Reshaping a minibinder against a Shewanella DP-EP family protein

The starting design is a 91-residue helical minibinder that lays two helices across the strands of its target, a DP-EP family protein from Shewanella. All structures and changes in binding described here are computed by a model, with nothing measured.

Target sequence: MGSSNELDTHEVMVSVVKEGADFKFSFTPELVEVHEKECRVVYKFDKSNTFGLMFAGAVFPQTQEYEAELININGILEDIKSVKIKGAGDKLVIKNKNKKHGLIGFNLLLCTKDGACYKSQDPQINNSPKL

Starting binder: QYSPSLQLFLIIFKRLASAILKNPSMSESDFEFKVEFFLSFVKNNFGGGGDDDDDDDEPLSEEERELAKKNKKMFKKVVKEARKRRRKLKQ

Modelled complex:
Amino acid sequence: MGSSNELDTHEVMVSVVKEGADFKFSFTPELVEVHEKECRVVYKFDKSNTFGLMFAGAVFPQTQEYEAELININGILEDIKSVKIKGAGDKLVIKNKNKKHGLIGFNLLLCTKDGACYKSQDPQINNSPKL
Amino acid sequence: QYSPSLQLFLIIFKRLASAILKNPSMSESDFEFKVEFFLSFVKNNFGGGGDDDDDDDEPLSEEERELAKKNKKMFKKVVKEARKRRRKLKQ
């Protein structure tokens, strides 16, 4: 059985605006809808990044809460196969398996060469497996 | 000499380690962000244990891999020392 010969790619454009001492990030699209069994989600800056910001990673929430309705976040996060930084911080690539139905929320980590570190708001991937 | 990703890693390591050691009065949220940032950066850039078939990655040299591993271990020791200094400040 051959798995996919080529991974489908979802590109997300990241725009940035400086607001005081911090940045506001926006994503196009804000929500990545995934229906295929496996894909790449690629984040990259558009021309608004005149600040030398580079991708440094992503943080996915883990919860140890007692709440009964909390989804097993570790189970859905198993669909995130890897997070890789490409082009010396120009791109961030998430490989996603889409085995479990659900919304994956996370934050991008960003930095400048002088060591300033920033966290984005809320890009999201919505996995919808077909079986 | 070193890949651009490893060069950035060393810069970030030195700055974050210095910040958390030298400023034990740092807010808990700022401390936690800096620790989370570095550990996620290491995982995302130098996590070698993935079952990833993607050949887009330039493989790290053995020297680069060992340096990243050494510095990750050192950062964890720095975090432990920083937490000790923060606890003493509360006394």

The binder's second helix supplies most of the contact. Its Phe33 lies against target Cys117, Tyr118 and Lys119, and its Phe37 against Ala56, Leu109, Leu110 and Cys117. From the first helix, Leu8 and Ile12 touch target Cys111, while Arg15 hydrogen-bonds to the backbone of Asp114. An acidic binder loop forms salt bridges with target Arg40, Lys84, Lys86 and Lys95. Each mutant is made from the working design, the best so far, and compared with it.

Arg15Glu with Phe37Met ranks lower. The model cannot place this mutant confidently, so its contacts are unknown. Glutamate brings a negative charge toward target Asp114, and methionine removes a ring from the hydrophobic patch around Leu109. Either could be costly.

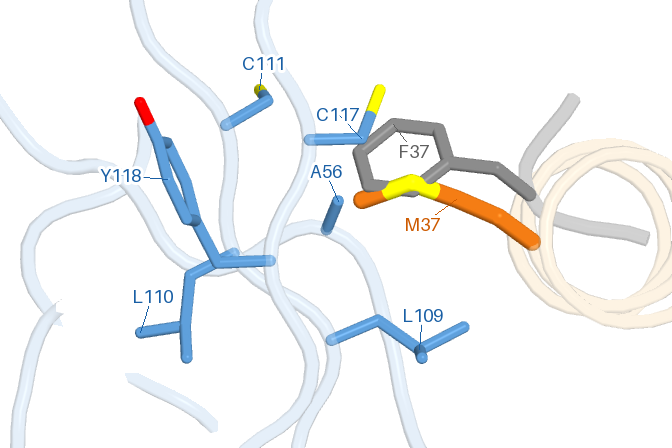
Phe37Met beside target Leu109, Leu110 and Cys117, with the old side chain gray, the new one orange and target residues blue. Throughout, dashed lines are the polar contacts of just the one model drawn; the text counts only contacts that most of the models share.

Combining Ile12Val, Phe33Met and Asp52Phe also ranks worse, again without a reliable pose. The first two substitutions shrink side chains that met target Cys111 and Cys117. The third removes the carboxylate that paired with target Lys84 and Lys95.

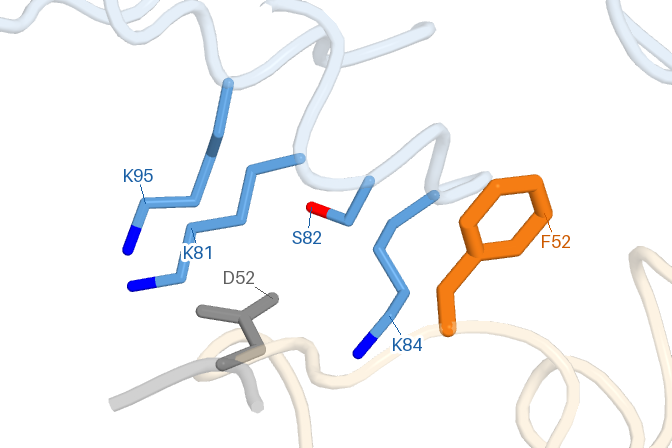
Asp52Phe, laid onto the earlier design's pose, near target Ser82, Lys84 and Lys95.

With Leu16Tyr and Asp54Asn, the modelled interaction gets weaker and the placement is uncertain. Binder Leu16 only grazed target Cys117, and Asp54 rested against Lys95. A bulkier helix residue or a less acidic loop might be responsible.

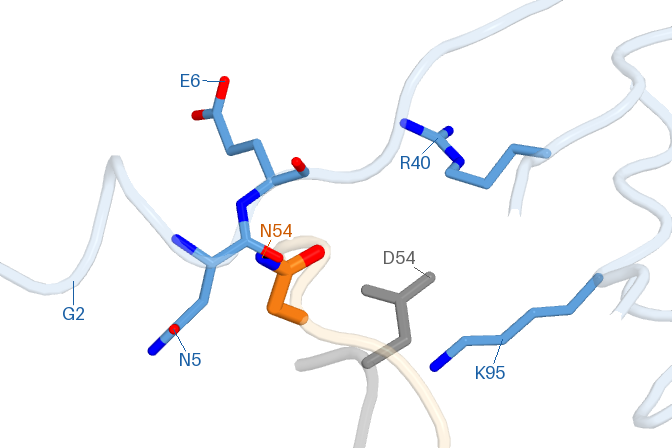
Asp54Asn near target Arg40 and Lys95.

Phe33Tyr, Phe41Trp and Asn44Tyr together are predicted to be damaging. No dependable pose emerges. All three enlarge the second helix's binding face, which could cause crowding where Phe41 met target Ala56 and Asn44 met Gly57, Ala58 and Val83.

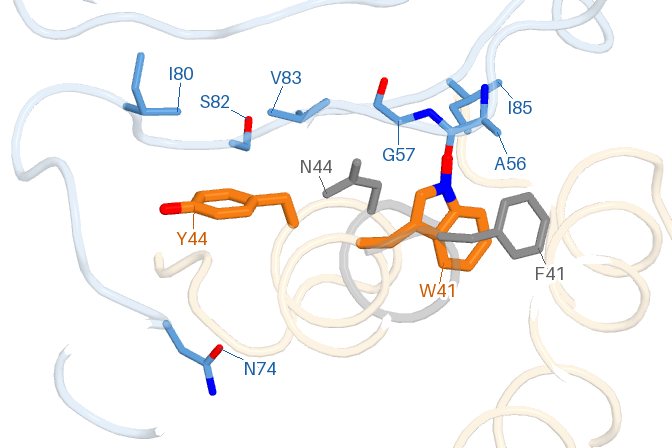
Asn44Tyr and Phe41Trp near target Ala56, Gly57 and Val83.

The mutant carrying Glu36Met, Ser40Val and Asn44His ranks higher and becomes the working design. Met36 keeps glutamate's contact with target Val59 and adds Leu109. Where serine barely reached the surface, Val40 meets target Gly57, Val59, Ile73 and Leu109. His44 preserves the hydrogen bond to the target's Ala58 backbone and now packs against that residue too. Covering a nonpolar patch with nonpolar side chains plausibly helps, although the pose also shifts and the three substitutions share the credit.

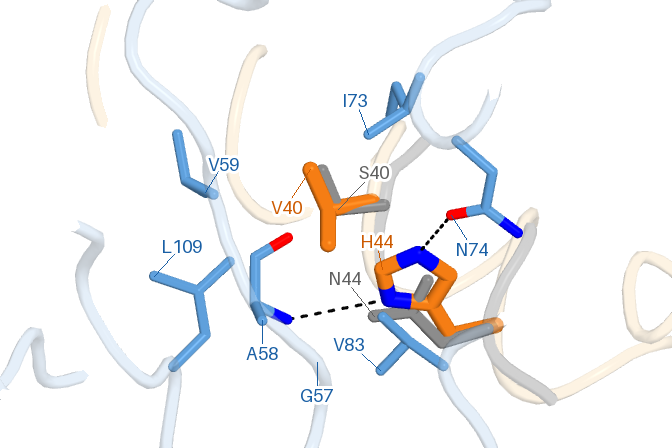
Asn44His and Ser40Val near target Gly57, Ala58, Val59 and Leu109.

Phe33Leu with Phe41Leu ranks far lower, and the model loses confidence in the pose. Leucine is still hydrophobic, so the result suggests that a ring's size or flat shape matters against target Cys117 to Lys119, against Ala56, or at both sites.

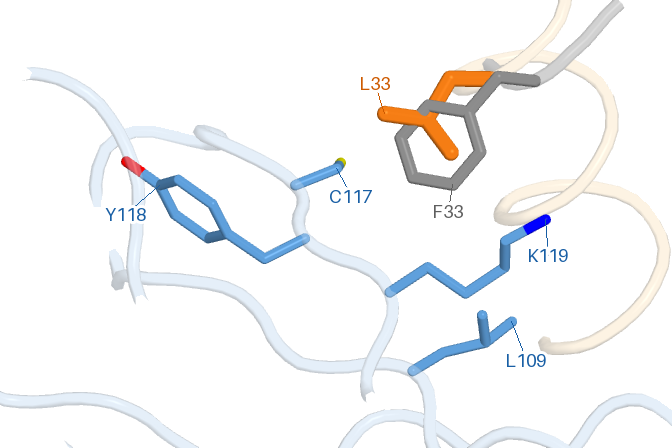
Phe33Leu near target Cys117, Tyr118 and Lys119.

For Ile11Ala plus Phe33His, the predicted interaction weakens. Binder Ile11 had only brushed target Lys113, and alanine makes no lasting contact. His33 loses all of phenylalanine's contacts, hinting that a smaller, polar ring is a poor replacement. Binder Met36 also slips off target Leu109.

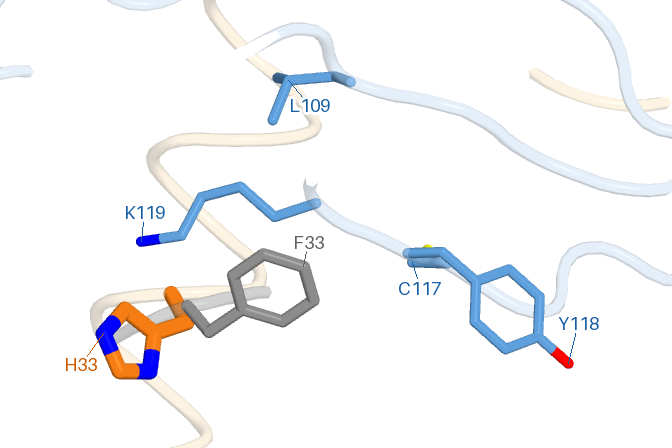
Phe33His near target Leu109, Cys117 and Tyr118.

Ile20Leu, Asp51Glu and Lys80Arg are predicted to be advantageous, and all three carry forward. None of these binder positions holds a steady target contact before or after. The pose shifts, however, bringing binder Ile11, Arg15 and Leu16 onto target Asp114, Gly115 and Cys117, respectively, while some contacts with Leu109, Cys111 and Lys113 go. Any benefit appears indirect.

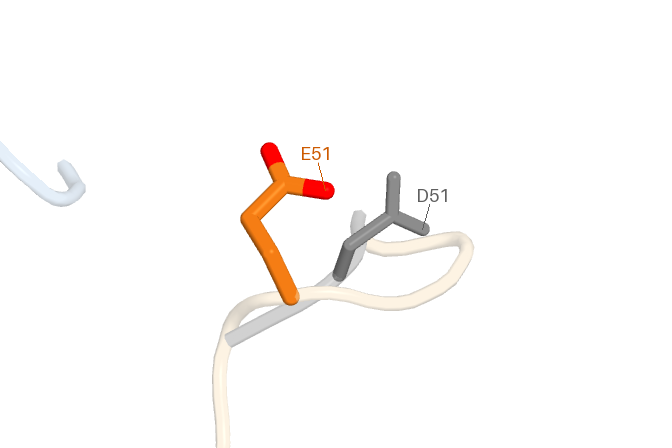
Asp51Glu, with no target residue close enough to be drawn.

The modelled interaction gets much weaker with Met36Asn, Gly48Tyr and Asp52Ser. Methionine lay against target Val59 and Gln64, whereas the shorter, polar asparagine just skims Glu65. Ser52 gives up the salt bridge to target Lys84, and position 48 stays off the target. Lost packing and lost charge pairing are both plausible causes.

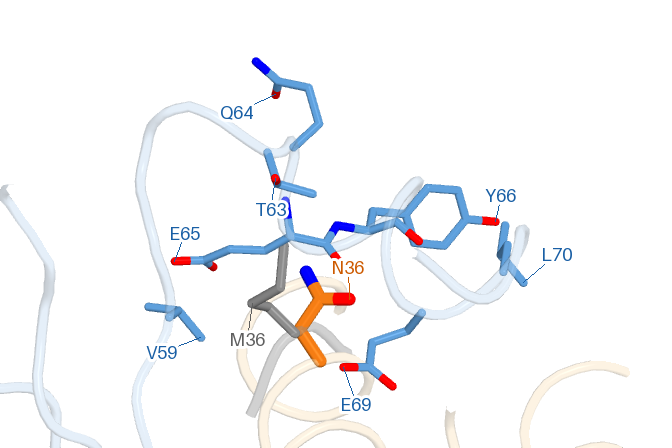
Met36Asn near target Val59, Gln64 and Glu65.

Lys43Gln with Asp53Lys ranks worse. The pose moves, and binder position 43 trades target Leu70 for Ile73. Reversing the charge at 53 removes a salt bridge to target Lys81, probably a poor fit for this lysine-rich area. The first helix's recently gained contacts disappear as well.

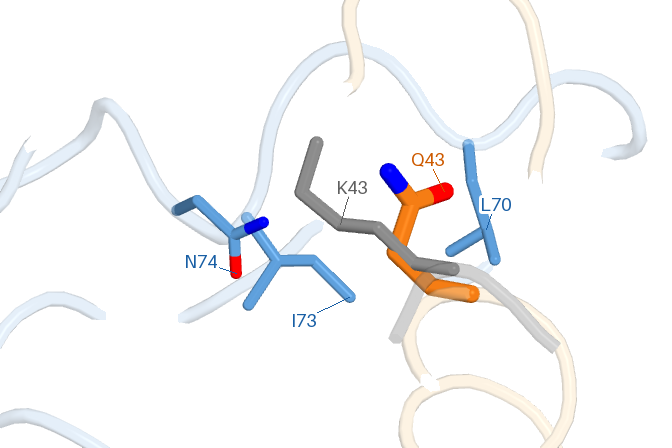
Lys43Gln near target Leu70 and Ile73.

Ile11Thr and Phe41Tyr rank better, giving a new working design. Thr11 still touches target Asp114, Tyr41 still touches Ala56, and binder Asp52 gains a contact with Lys95. Threonine may suit its charged neighbor better than isoleucine, and tyrosine keeps the six-membered ring, but these similar contacts do not clearly explain the gain.

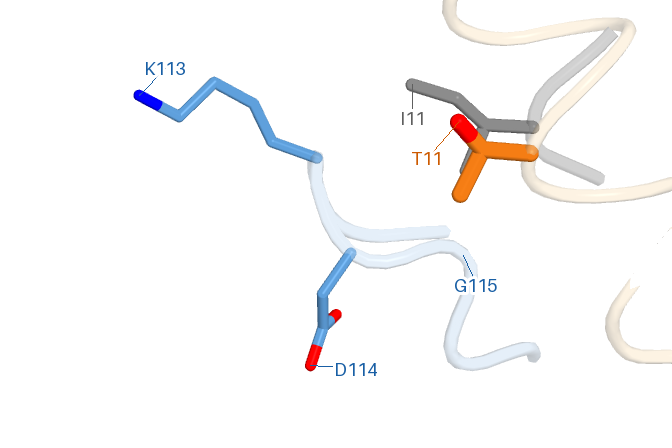
Ile11Thr beside target Lys113, Asp114 and Gly115.

Pairing Phe37Tyr with Leu39Arg is predicted to be damaging. Tyr37 keeps most of the ring's packing and hydrogen-bonds to the backbone of target Leu110, but neighboring binder Phe33 loses Cys117 and Tyr118. Arg39 abandons leucine's contacts with target Glu65, Ala68, Glu69 and Leu70, forming no salt bridge despite the glutamates. The new hydrogen bond apparently cannot offset the lost packing.

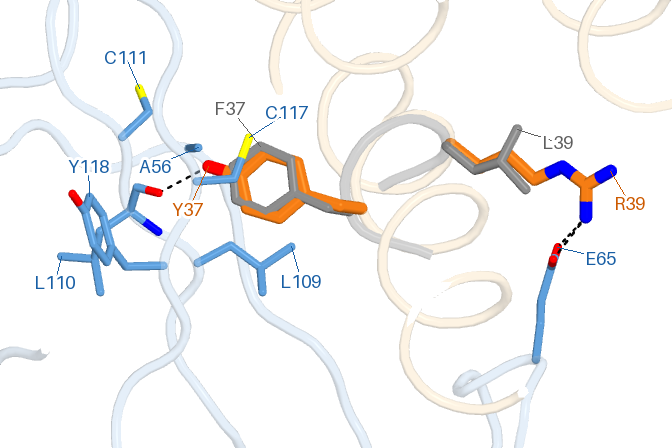
Phe37Tyr and Leu39Arg with target Glu65, Leu109, Leu110 and Cys117.

Ser5Lys with Ala68Val makes the modelled interaction stronger, and both join the working design. Neither binder position touches the target steadily, before or after, and binder Asp52 loses its contact with Lys95. The contacts leave this improvement unexplained.

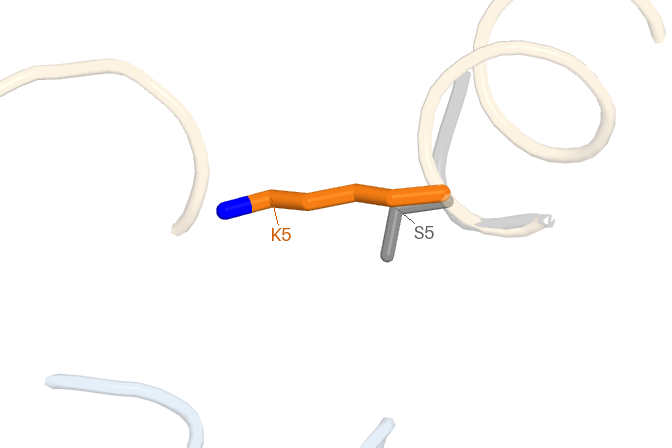
Ser5Lys, with no target residue near enough to be drawn.

Phe33Arg and Leu39Tyr rank far worse. Arg33 replaces the ring's packing with a positive charge close to target Lys119, a likely repulsion. Tyr39 touches target Tyr66 in place of leucine's partners, and binder Lys76 loses its salt bridge to Glu69. New contacts around target Ile85 to Gly87 do not appear to compensate.

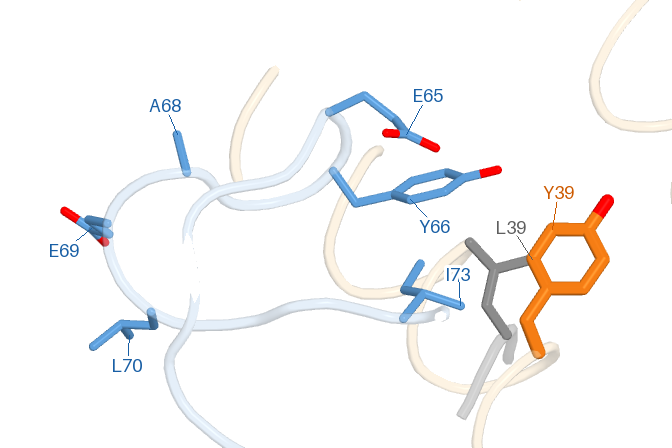
Leu39Tyr near target Glu65, Tyr66 and Leu70.

Lys43Ala with Asp54Glu is predicted to be tolerated, ranking about the same, so the working design stays. Ala43 nearly loses touch with target Leu70, while the longer Glu54 keeps the salt bridge to Lys86 and adds one to Lys95. The effects may cancel, or both may be small.

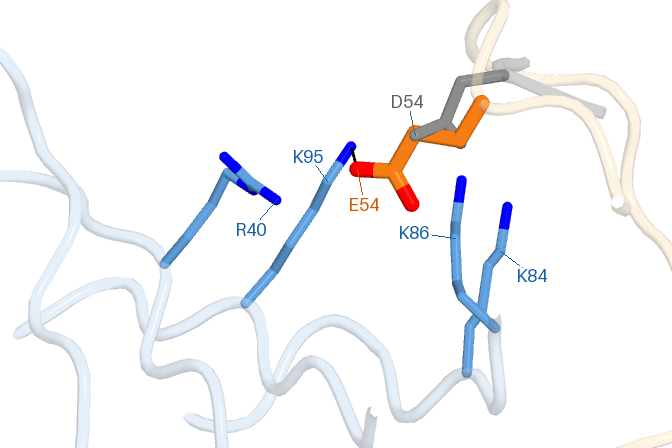
Asp54Glu near target Lys86 and Lys95.

Arg15Phe plus Leu39Val ranks lower. Phe15 still lies against target Gly115 and Ala116 but cannot make arginine's salt bridge or backbone hydrogen bond with Asp114. The shorter Val39 loses its hold on target Glu65, Ala68, Glu69 and Leu70. Either loss could account for the drop.

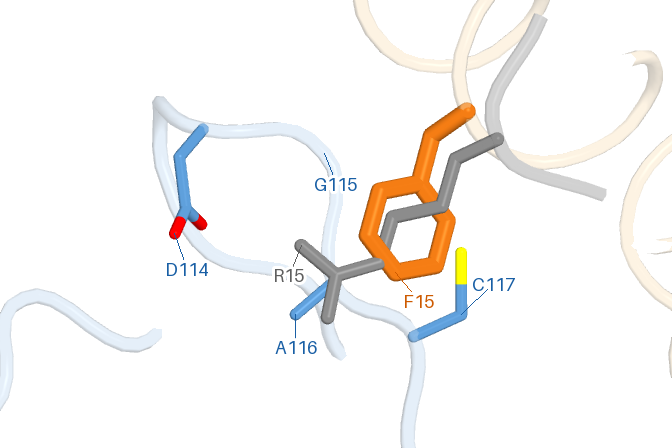
Arg15Phe near target Asp114, Gly115 and Ala116.

The best design is therefore the one completed by Ser5Lys and Ala68Val. It also carries Ile11Thr, Ile20Leu, Glu36Met, Ser40Val, Phe41Tyr, Asn44His, Asp51Glu and Lys80Arg. It ranks far higher than the start, with a confidently predicted interface.

Final binder: QYSPKLQLFLTIFKRLASALLKNPSMSESDFEFKVMFFLVYVKHNFGGGGEDDDDDDEPLSEEERELVKKNKKMFKKVVREARKRRRKLKQ

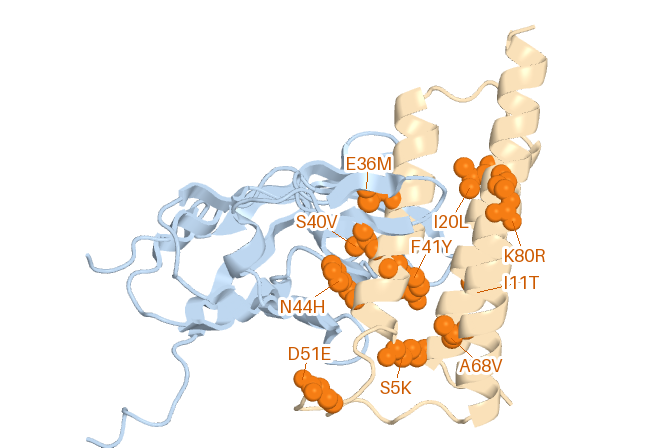
The final complex, with the target pale blue, the binder pale orange and side chains that differ from the start as orange spheres.

The predictions favor a largely hydrophobic second helix: Phe33 and Phe37 over target Leu109, Leu110 and Cys117 to Lys119, Met36 and Val40 over Val59 and Leu70, and Leu39 against Glu65 and Ala68 to Leu70. Tyr41 covers target Ala56, and His44 hydrogen-bonds to the Ala58 backbone. Around this core, they favor binder Arg15 facing target Asp114, an acidic loop near the target's lysines, and third-helix Lys76 and Arg83 pairing with target Glu69 and Glu65.

Because substitutions always came in groups, these preferences remain inferences. Still, every mutant replacing binder Phe33, Phe37, Leu39 or Arg15 ranks lower. The predictions argue against disturbing those positions, removing acidic charges from the loop, putting a short polar residue at 36, or placing a positive charge beside target Lys119.